Mutating a minibinder against a bacterial CopZ zinc binding domain

The target was a bacterial CopZ zinc binding domain-containing protein, possibly a single domain of it. The structures and binding effects described here were all predicted by calculation, and none is an experimental result.

Target sequence: MSQFKTCPACGKIWLLRENFLKDAELSLVGYNVNFKQLELGLFLFNHTCGTTLAIPAGQFFDMYRGTIPAERMTDTPYCERHCKFQEDLSRCPVPCECAFVREIIQIIRNYPRGQRDLAPQG

Starting design, 86 residues: NLNPKNQRVIKVKAKNGDTVLLHMYKKDGKYFFILFNLDTGEIEPFEVKKITKKRAKGVLIDIFELSFDVTEDEKEEYLKMFDSIQ

Modelled complex:
Amino acid sequence: MSQFKTCPACGKIWLLRENFLKDAELSLVGYNVNFKQLELGLFLFNHTCGTTLAIPAGQFFDMYRGTIPAERMTDTPYCERHCKFQEDLSRCPVPCECAFVREIIQIIRNYPRGQRDLAPQG
Amino acid sequence: NLNPKNQRVIKVKAKNGDTVLLHMYKKDGKYFFILFNLDTGEIEPFEVKKITKKRAKGVLIDIFELSFDVTEDEKEEYLKMFDSIQ
Repeated sequence: MSQFKTCPACGKIWLLRENFLKDAELSLVGYNVNFKQLELGLFLFNHTCGTTLAIPAGQFFDMYRGTIPAERMTDTPYCERHCKFQEDLSRCPVPCECAFVREIIQIIRNYPRGQRDLAPQG
Repeated sequence: NLNPKNQRVIKVKAKNGDTVLLHMYKKDGKYFFILFNLDTGEIEPFEVKKITKKRAKGVLIDIFELSFDVTEDEKEEYLKMFDSIQ
């Protein structure tokens, strides 16, 4: 029986992705882009046990339902360089093939969690 | 400036069969991982800003499981190498 994630430090197990996404002990803190294979990029989560977890971004791609532009705008003058900064979790407003991953970041950041979302606005 | 005390380099096999150099170092209180793929010649820098050693170690453990074909003995050795970074 496979688990969705096990914490490398404290051993906590999340059986399902939904359990992981709802858990207030986790916060999304980074996105390490893989420009060759977007699905192999890493989402970084801090856990209250004091460590950081890495999970392939591709594990969350099915959460996006919109269109994906065919063009990659990386290194063009239009690129706002959000993907150059691991801690940058902003939306990308450019019609770039990569931008949908940043919409997934917003879905994850705003995922319903108990007390963590008492004053969410960003 | 990097020196032998604030960095370690290991050679690992990725799950796809490629040989990768994992360069681990400390600079300005931050921990960094750089992956250099010897079969493709590509570099994949990996930086987690304002990360403690404990947090960097968690990420390292996860990338060993996600990306590399390492034995448990190799993992233990590599984590000791990481722990020894000054």

The starting binder met the target with its fourth strand, the following loop and its first helix. On the strand, Glu42 formed a salt bridge with target Lys36, and Phe46 lay against target Asn32, Leu42 and Leu44. In the loop, Glu47 and Lys49 reached target Gln86 and Glu87. Along the helix, Lys54, Arg55 and Val59 hydrogen-bonded to the target stretch from Cys49 to Thr52, while Ile61, Asp62 and Leu66 covered target Pro8, Ala54 and Pro56. This design served as the first lead, and each candidate was made from the current lead and compared with it.

1. Glu42Met + Val48Ala changed the strand residue that paired with target Lys36 and a loop residue that grazed target Gln86. The combination was predicted to be deleterious. Met42 made only marginal contact with Lys36, Ala48 remained at the fringe of Gln86, and binder Lys49 came away from target Glu87. Giving up a charge pair with nothing in return was a plausible cause, although the two mutations were not separated.

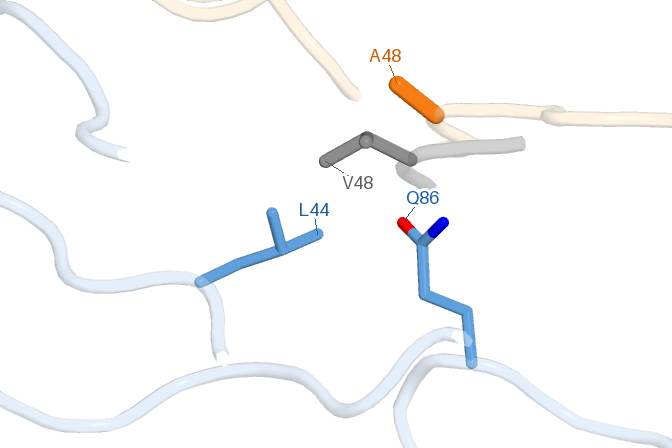
Val48Ala near target Leu44 and Gln86, with the old side chain gray, the new one orange and target residues blue, as in all close-ups. These views use one predicted model apiece and draw its polar contacts as dashes; the text counts only contacts that most of the models share.

2. Val48His + Asp62Tyr combined the same loop position with a well-connected helix residue. Asp62 had formed a salt bridge with target Lys5, hydrogen-bonded to the backbone of target Ala54, and rested on Ala54 and Pro8. The calculation strongly disfavored this candidate and could not place it reliably on the target. A bulky, uncharged tyrosine would be a poor substitute for that compact carboxylate, but His48 may also have contributed.

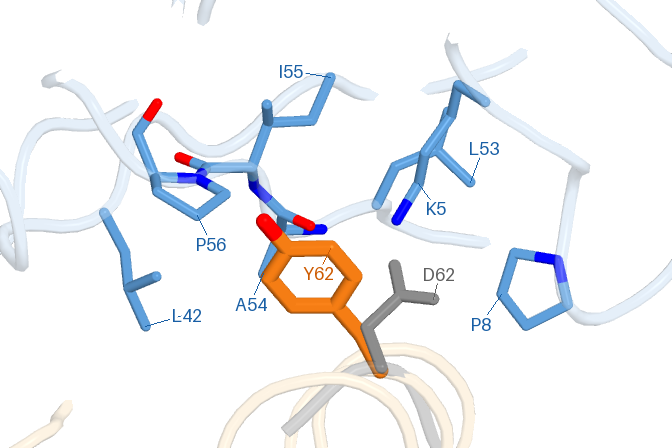
Asp62Tyr, overlaid on the earlier pose, near target Lys5, Pro8 and Ala54.

3. Glu42Gln + Arg55Tyr neutralized the partner of target Lys36 and replaced a helix arginine. Arg55 had hydrogen-bonded to target Asn46 and the Thr51 backbone while lying across target Gly50 to Thr52. Predicted affinity fell sharply, and the binding geometry became uncertain. The rigid ring may have fitted badly where a flexible chain had lain, and the salt bridge at position 42 was no longer possible.

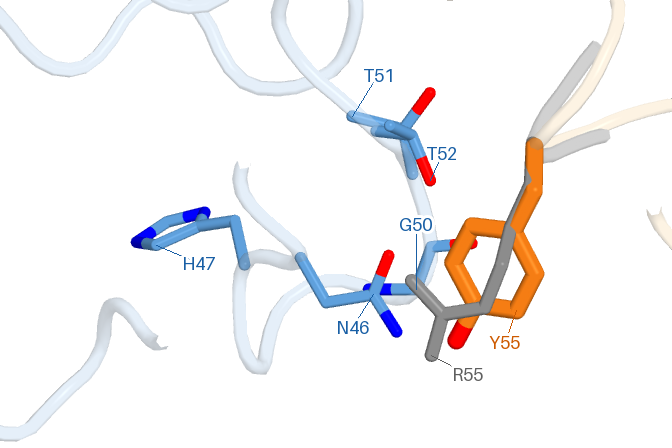
Arg55Tyr, overlaid on the earlier pose, near target Asn46, Gly50, Thr51 and Thr52.

4. In Glu47Leu + Gly58Glu, the outgoing loop glutamate had a backbone hydrogen bond to target Gln86, and the helix glycine just brushed target Pro8, Thr51 and Thr52. The pair was predicted to be highly damaging, with no dependable model of the complex. A backbone bond need not depend on the side chain, so suspicion fell more on position 58, where glycine may have allowed the helix to approach closely.

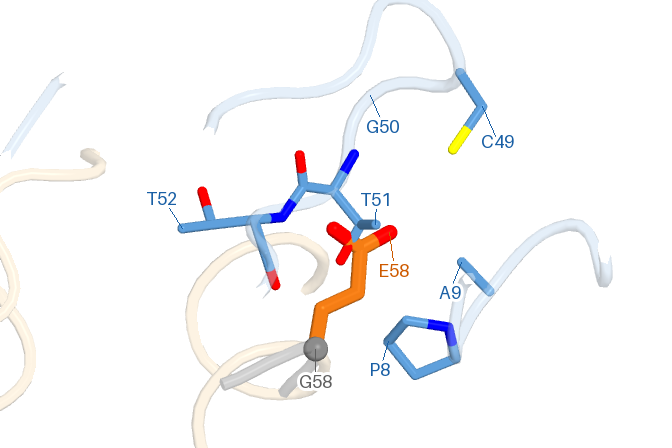
Gly58Glu, overlaid on the earlier pose, near target Pro8, Thr51 and Thr52.

5. Lys49Phe + Asp62Lys replaced the loop residue resting on target Glu87 and reversed the charge facing target Lys5. Predicted binding was much weaker, and no trustworthy pose emerged. Lys62 would be expected to repel Lys5, while Phe49 removed a positive charge beside an acidic target residue. Either could have mattered.

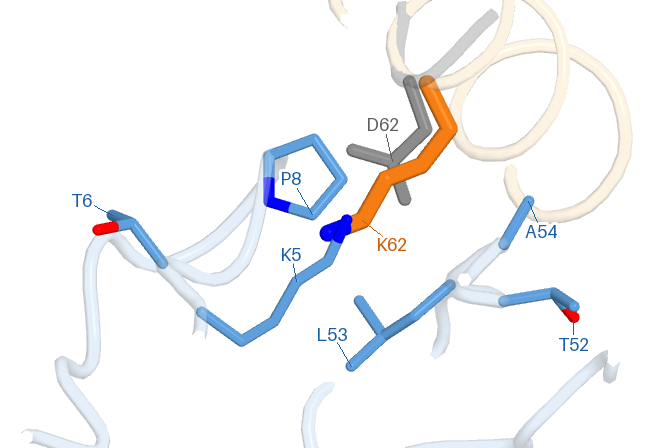
Asp62Lys, overlaid on the earlier pose, near target Lys5, Pro8 and Ala54.

6. Glu47Asn + Val48Gln put amides at neighboring loop positions, which had offered a backbone hydrogen bond and a glancing contact to target Gln86. The pair was predicted to be beneficial. Asn47 only skimmed target Gln86 and Glu87, but Gln48 settled against target Leu44 and Gln86. Binder Phe46 also reached Gln86, and binder Lys54 added packing on target Thr51. The longer reach of glutamine may have helped, as may the removal of a negative charge near Glu87. This candidate became the current lead.

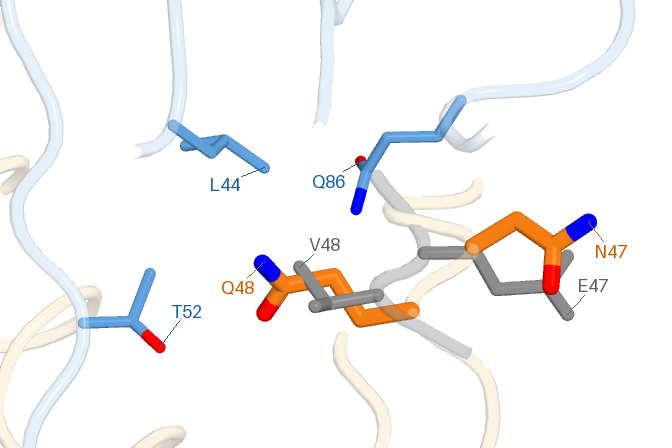
Glu47Asn + Val48Gln near target Leu44, Thr52 and Gln86.

7. Phe46Trp + Gly58Arg enlarged both the ring lying on target Asn32, Leu42, Leu44 and Gln86 and the glycine beside target Pro8, Thr51 and Thr52. The candidate was heavily disfavored by the calculation, which found no convincing arrangement for it. Crowding at either site was possible. Both acidic and basic replacements of Gly58 had now appeared in poorly scoring pairs, hinting at size more than charge.

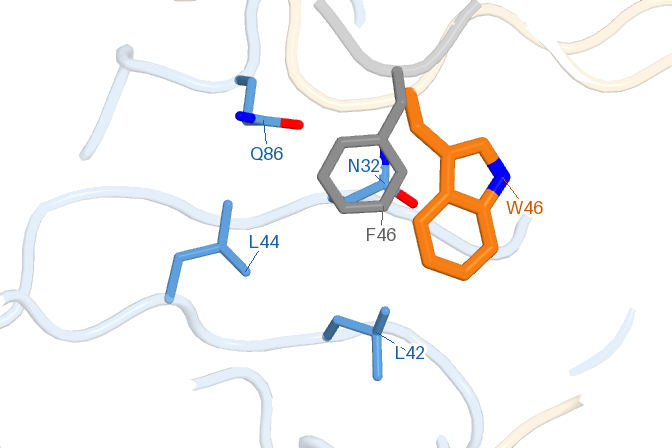
Phe46Trp, overlaid on the earlier pose, near target Asn32, Leu42, Leu44 and Gln86.

8. Ile61Leu + Leu66Met made conservative swaps on the helix, where Ile61 touched target Pro8 and Leu66 lay on target Ala54 and Pro56. Predicted affinity dropped steeply. Leu61 kept the Pro8 contact, and Met66 spread further, to target Leu42 and Ile55. Binder Glu42 added packing on target Lys36, while binder Lys54 lost its packing on target Thr51. These contacts did not explain so large a decline.

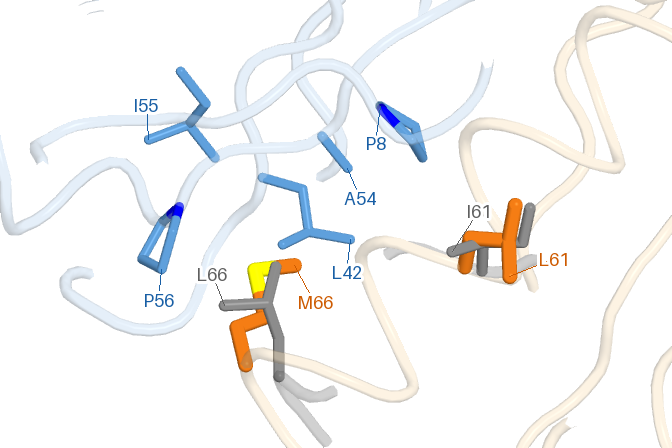
Ile61Leu + Leu66Met near target Pro8, Leu42, Ala54, Ile55 and Pro56.

9. Lys11Tyr + Gly58Ser altered a first-strand residue with no lasting target contact and the glycine next to target Pro8, Thr51 and Thr52. The result was predicted to be severely deleterious, and the pose was unreliable. Even serine may have been too large at position 58. However, Gly58 was never mutated alone, and Tyr11 could have disturbed the binder's own fold.

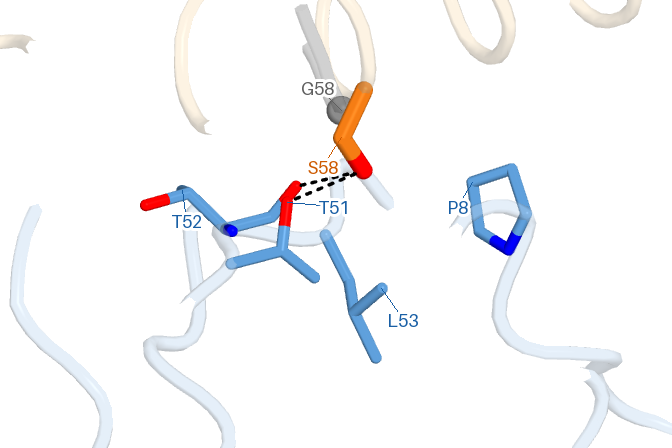
Gly58Ser near target Pro8, Thr51, Thr52 and Leu53.

10. Phe64Leu shortened a helix residue that did not consistently touch the target. It was predicted to be neutral. Leu64 likewise stayed out of the interface, while binder Asp62 gained contact with target Leu53 and binder Phe46 lost target Gln86. Another hydrophobic residue apparently served about as well here. The mutation was not carried forward.

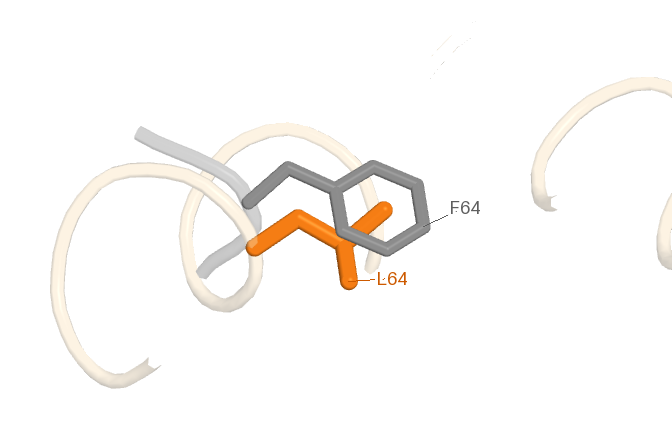
Phe64Leu, with no target residue close enough to be drawn.

11. Leu66Gln placed a polar side chain where leucine had covered target Ala54 and Pro56. Predicted binding weakened greatly. Gln66 still lay on Pro56 and hydrogen-bonded to the Ala54 backbone, and binder Lys49 gained a backbone bond to target Glu87. Since this mutation stood alone, it suggested that new hydrogen bonds could not make up for leucine's fit on a nonpolar patch.

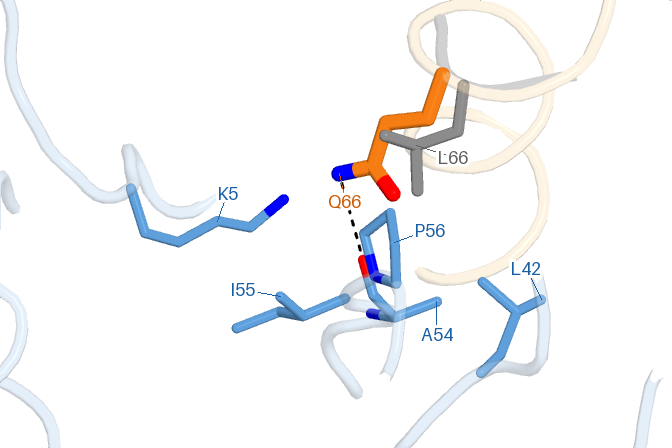
Leu66Gln near target Leu42, Ala54, Ile55 and Pro56.

12. Asn47Trp + Ile61Trp introduced large rings at the loop position skimming target Gln86 and Glu87 and at the helix position on target Pro8. This was predicted to be very damaging. Trp47 reached target Leu44 and Trp61 stayed on Pro8, but binder Phe46 lost Leu44 and Gln86, and binder Asp62 lost Pro8. The tryptophans seemed to displace their neighbors from surfaces that were already covered.

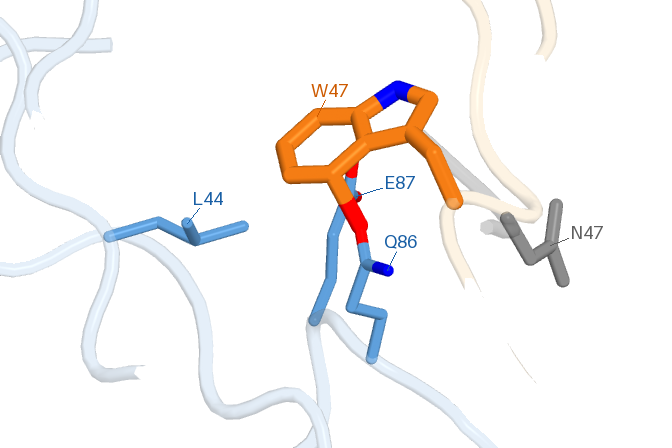
Asn47Trp near target Leu44, Gln86 and Glu87.

13. Leu66Glu brought a negative charge to the position over target Ala54 and Pro56. Predicted affinity fell, though less steeply than with glutamine. Glu66 retained only Pro56. Both polar replacements pointed to a preference for leucine, but the contacts did not show why the charged one cost less.

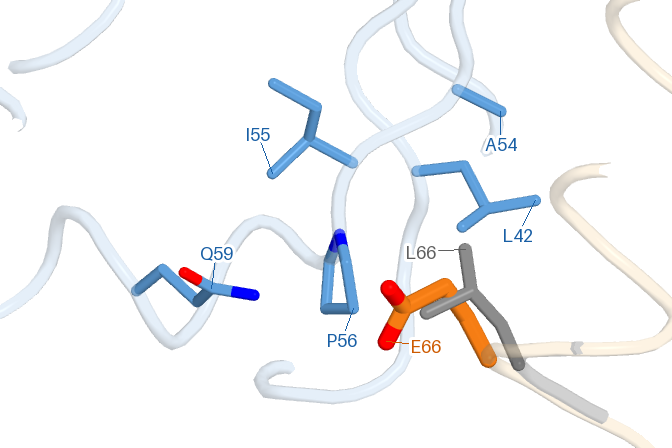
Leu66Glu near target Leu42, Ala54, Pro56 and Gln59.

14. Phe46Met + Arg55Val replaced the ring on the patch around target Leu42 and Leu44 and the arginine spanning target Asn46 and Gly50 to Thr52. Predicted binding was far weaker, with no credible docked structure. Methionine lacked the flat aromatic face, and the short, branched valine would have less reach and is a poor helix former. Their shares of the loss could not be distinguished.

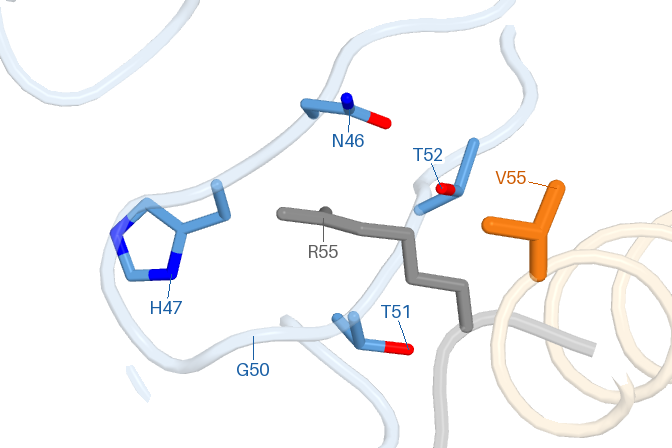
Arg55Val near target Asn46, Gly50, Thr51 and Thr52.

15. Phe33Leu + Arg55Met changed a third-strand residue without steady target contact, along with the arginine bonded to target Asn46 and Thr51. The pair was predicted to be advantageous. Leu33 remained outside the interface, and Met55 lay on target Thr51 and Thr52 without arginine's hydrogen bonds. Binder Lys49 gained a backbone bond to target Glu87 and binder Lys54 packed against target Cys49, while binder Phe46 and Gln48 lost target Gln86 and Leu44, respectively. Unlike tyrosine and valine, methionine shares arginine's long, flexible, unbranched stem, which may have mattered more than the charged tip. Leu33 could also have helped through the fold. Both mutations entered the current lead.

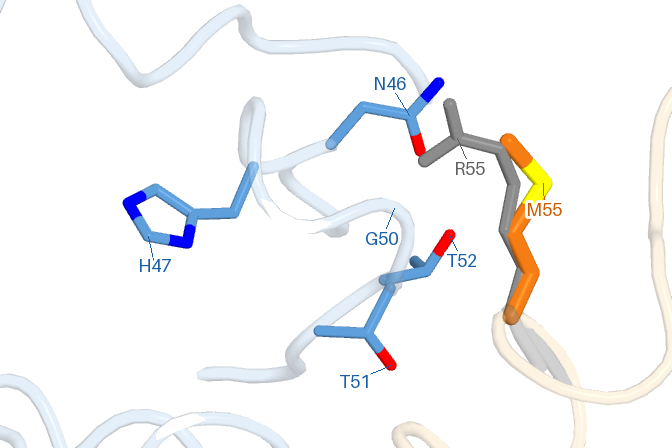
Arg55Met near target Asn46, Gly50, Thr51 and Thr52.

16. Pro45Phe replaced a fourth-strand proline that had only brushed target Asn32. Predicted affinity rose substantially. Phe45 took over the patch formed by target Asn32, Leu42, Leu44 and Gln86. Binder Phe46 left Asn32 and Leu44 and made a backbone hydrogen bond to Gln86. Binder Glu44 gained a backbone bond to Asn32, and Gln48 bonded to the backbone of target Lys84, although Lys49 lost its backbone bond to target Glu87. Removing proline probably freed the strand to realign while supplying a ring for the hydrophobic surface. The mutation was kept.

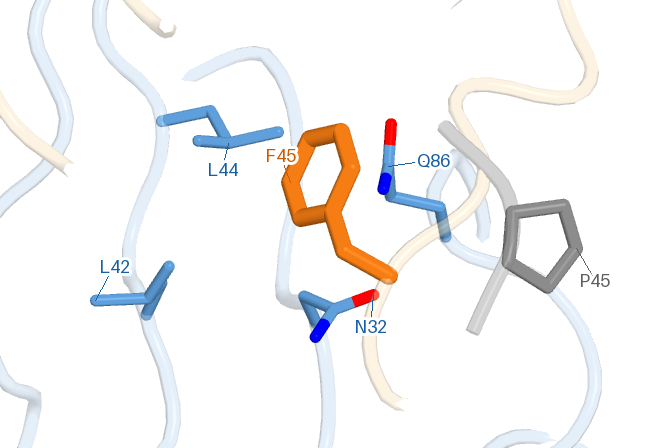
Pro45Phe, with the old binder overlaid on the new pose, near target Asn32, Leu42, Leu44 and Gln86.

Candidate 16 was the best design overall, carrying Phe33Leu + Pro45Phe + Glu47Asn + Val48Gln + Arg55Met. Its predicted binding was much stronger than that of the starting design, and its interface was modelled with confidence.

Final design: NLNPKNQRVIKVKAKNGDTVLLHMYKKDGKYFLILFNLDTGEIEFFNQKKITKKMAKGVLIDIFELSFDVTEDEKEEYLKMFDSIQ

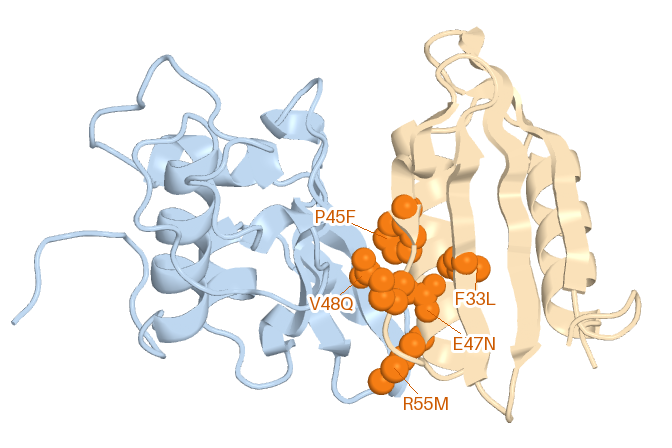
The final complex, with the target pale blue, the binder pale orange and the side chains that differ from the start as orange spheres.

For this target, the predictions favored an aromatic ring on target Asn32, Leu42, Leu44 and Gln86, best supplied from binder position 45, the only mutation predicted to help on its own. Around it they favored backbone hydrogen bonds from binder positions 44 and 46, a glutamine at 48 reaching the backbone of target Lys84 and Gln86, and Lys49 beside target Glu87. On the helix, the favored design used Lys54, a flexible Met55 and Val59 along target Cys49 to Thr52, and Asp62 against target Lys5 and Ala54. Its aliphatic Ile61, Ile63 and Leu66 covered target Pro8, Leu42 and Pro56, respectively.

The predictions most clearly disfavored proline at binder position 45 and glutamine or glutamate at 66. On the weaker evidence of paired mutations, they also argued against adding a side chain at Gly58, replacing Asp62 or Glu42, putting tyrosine or valine at 55, and crowding positions 46, 47 or 61 with tryptophan.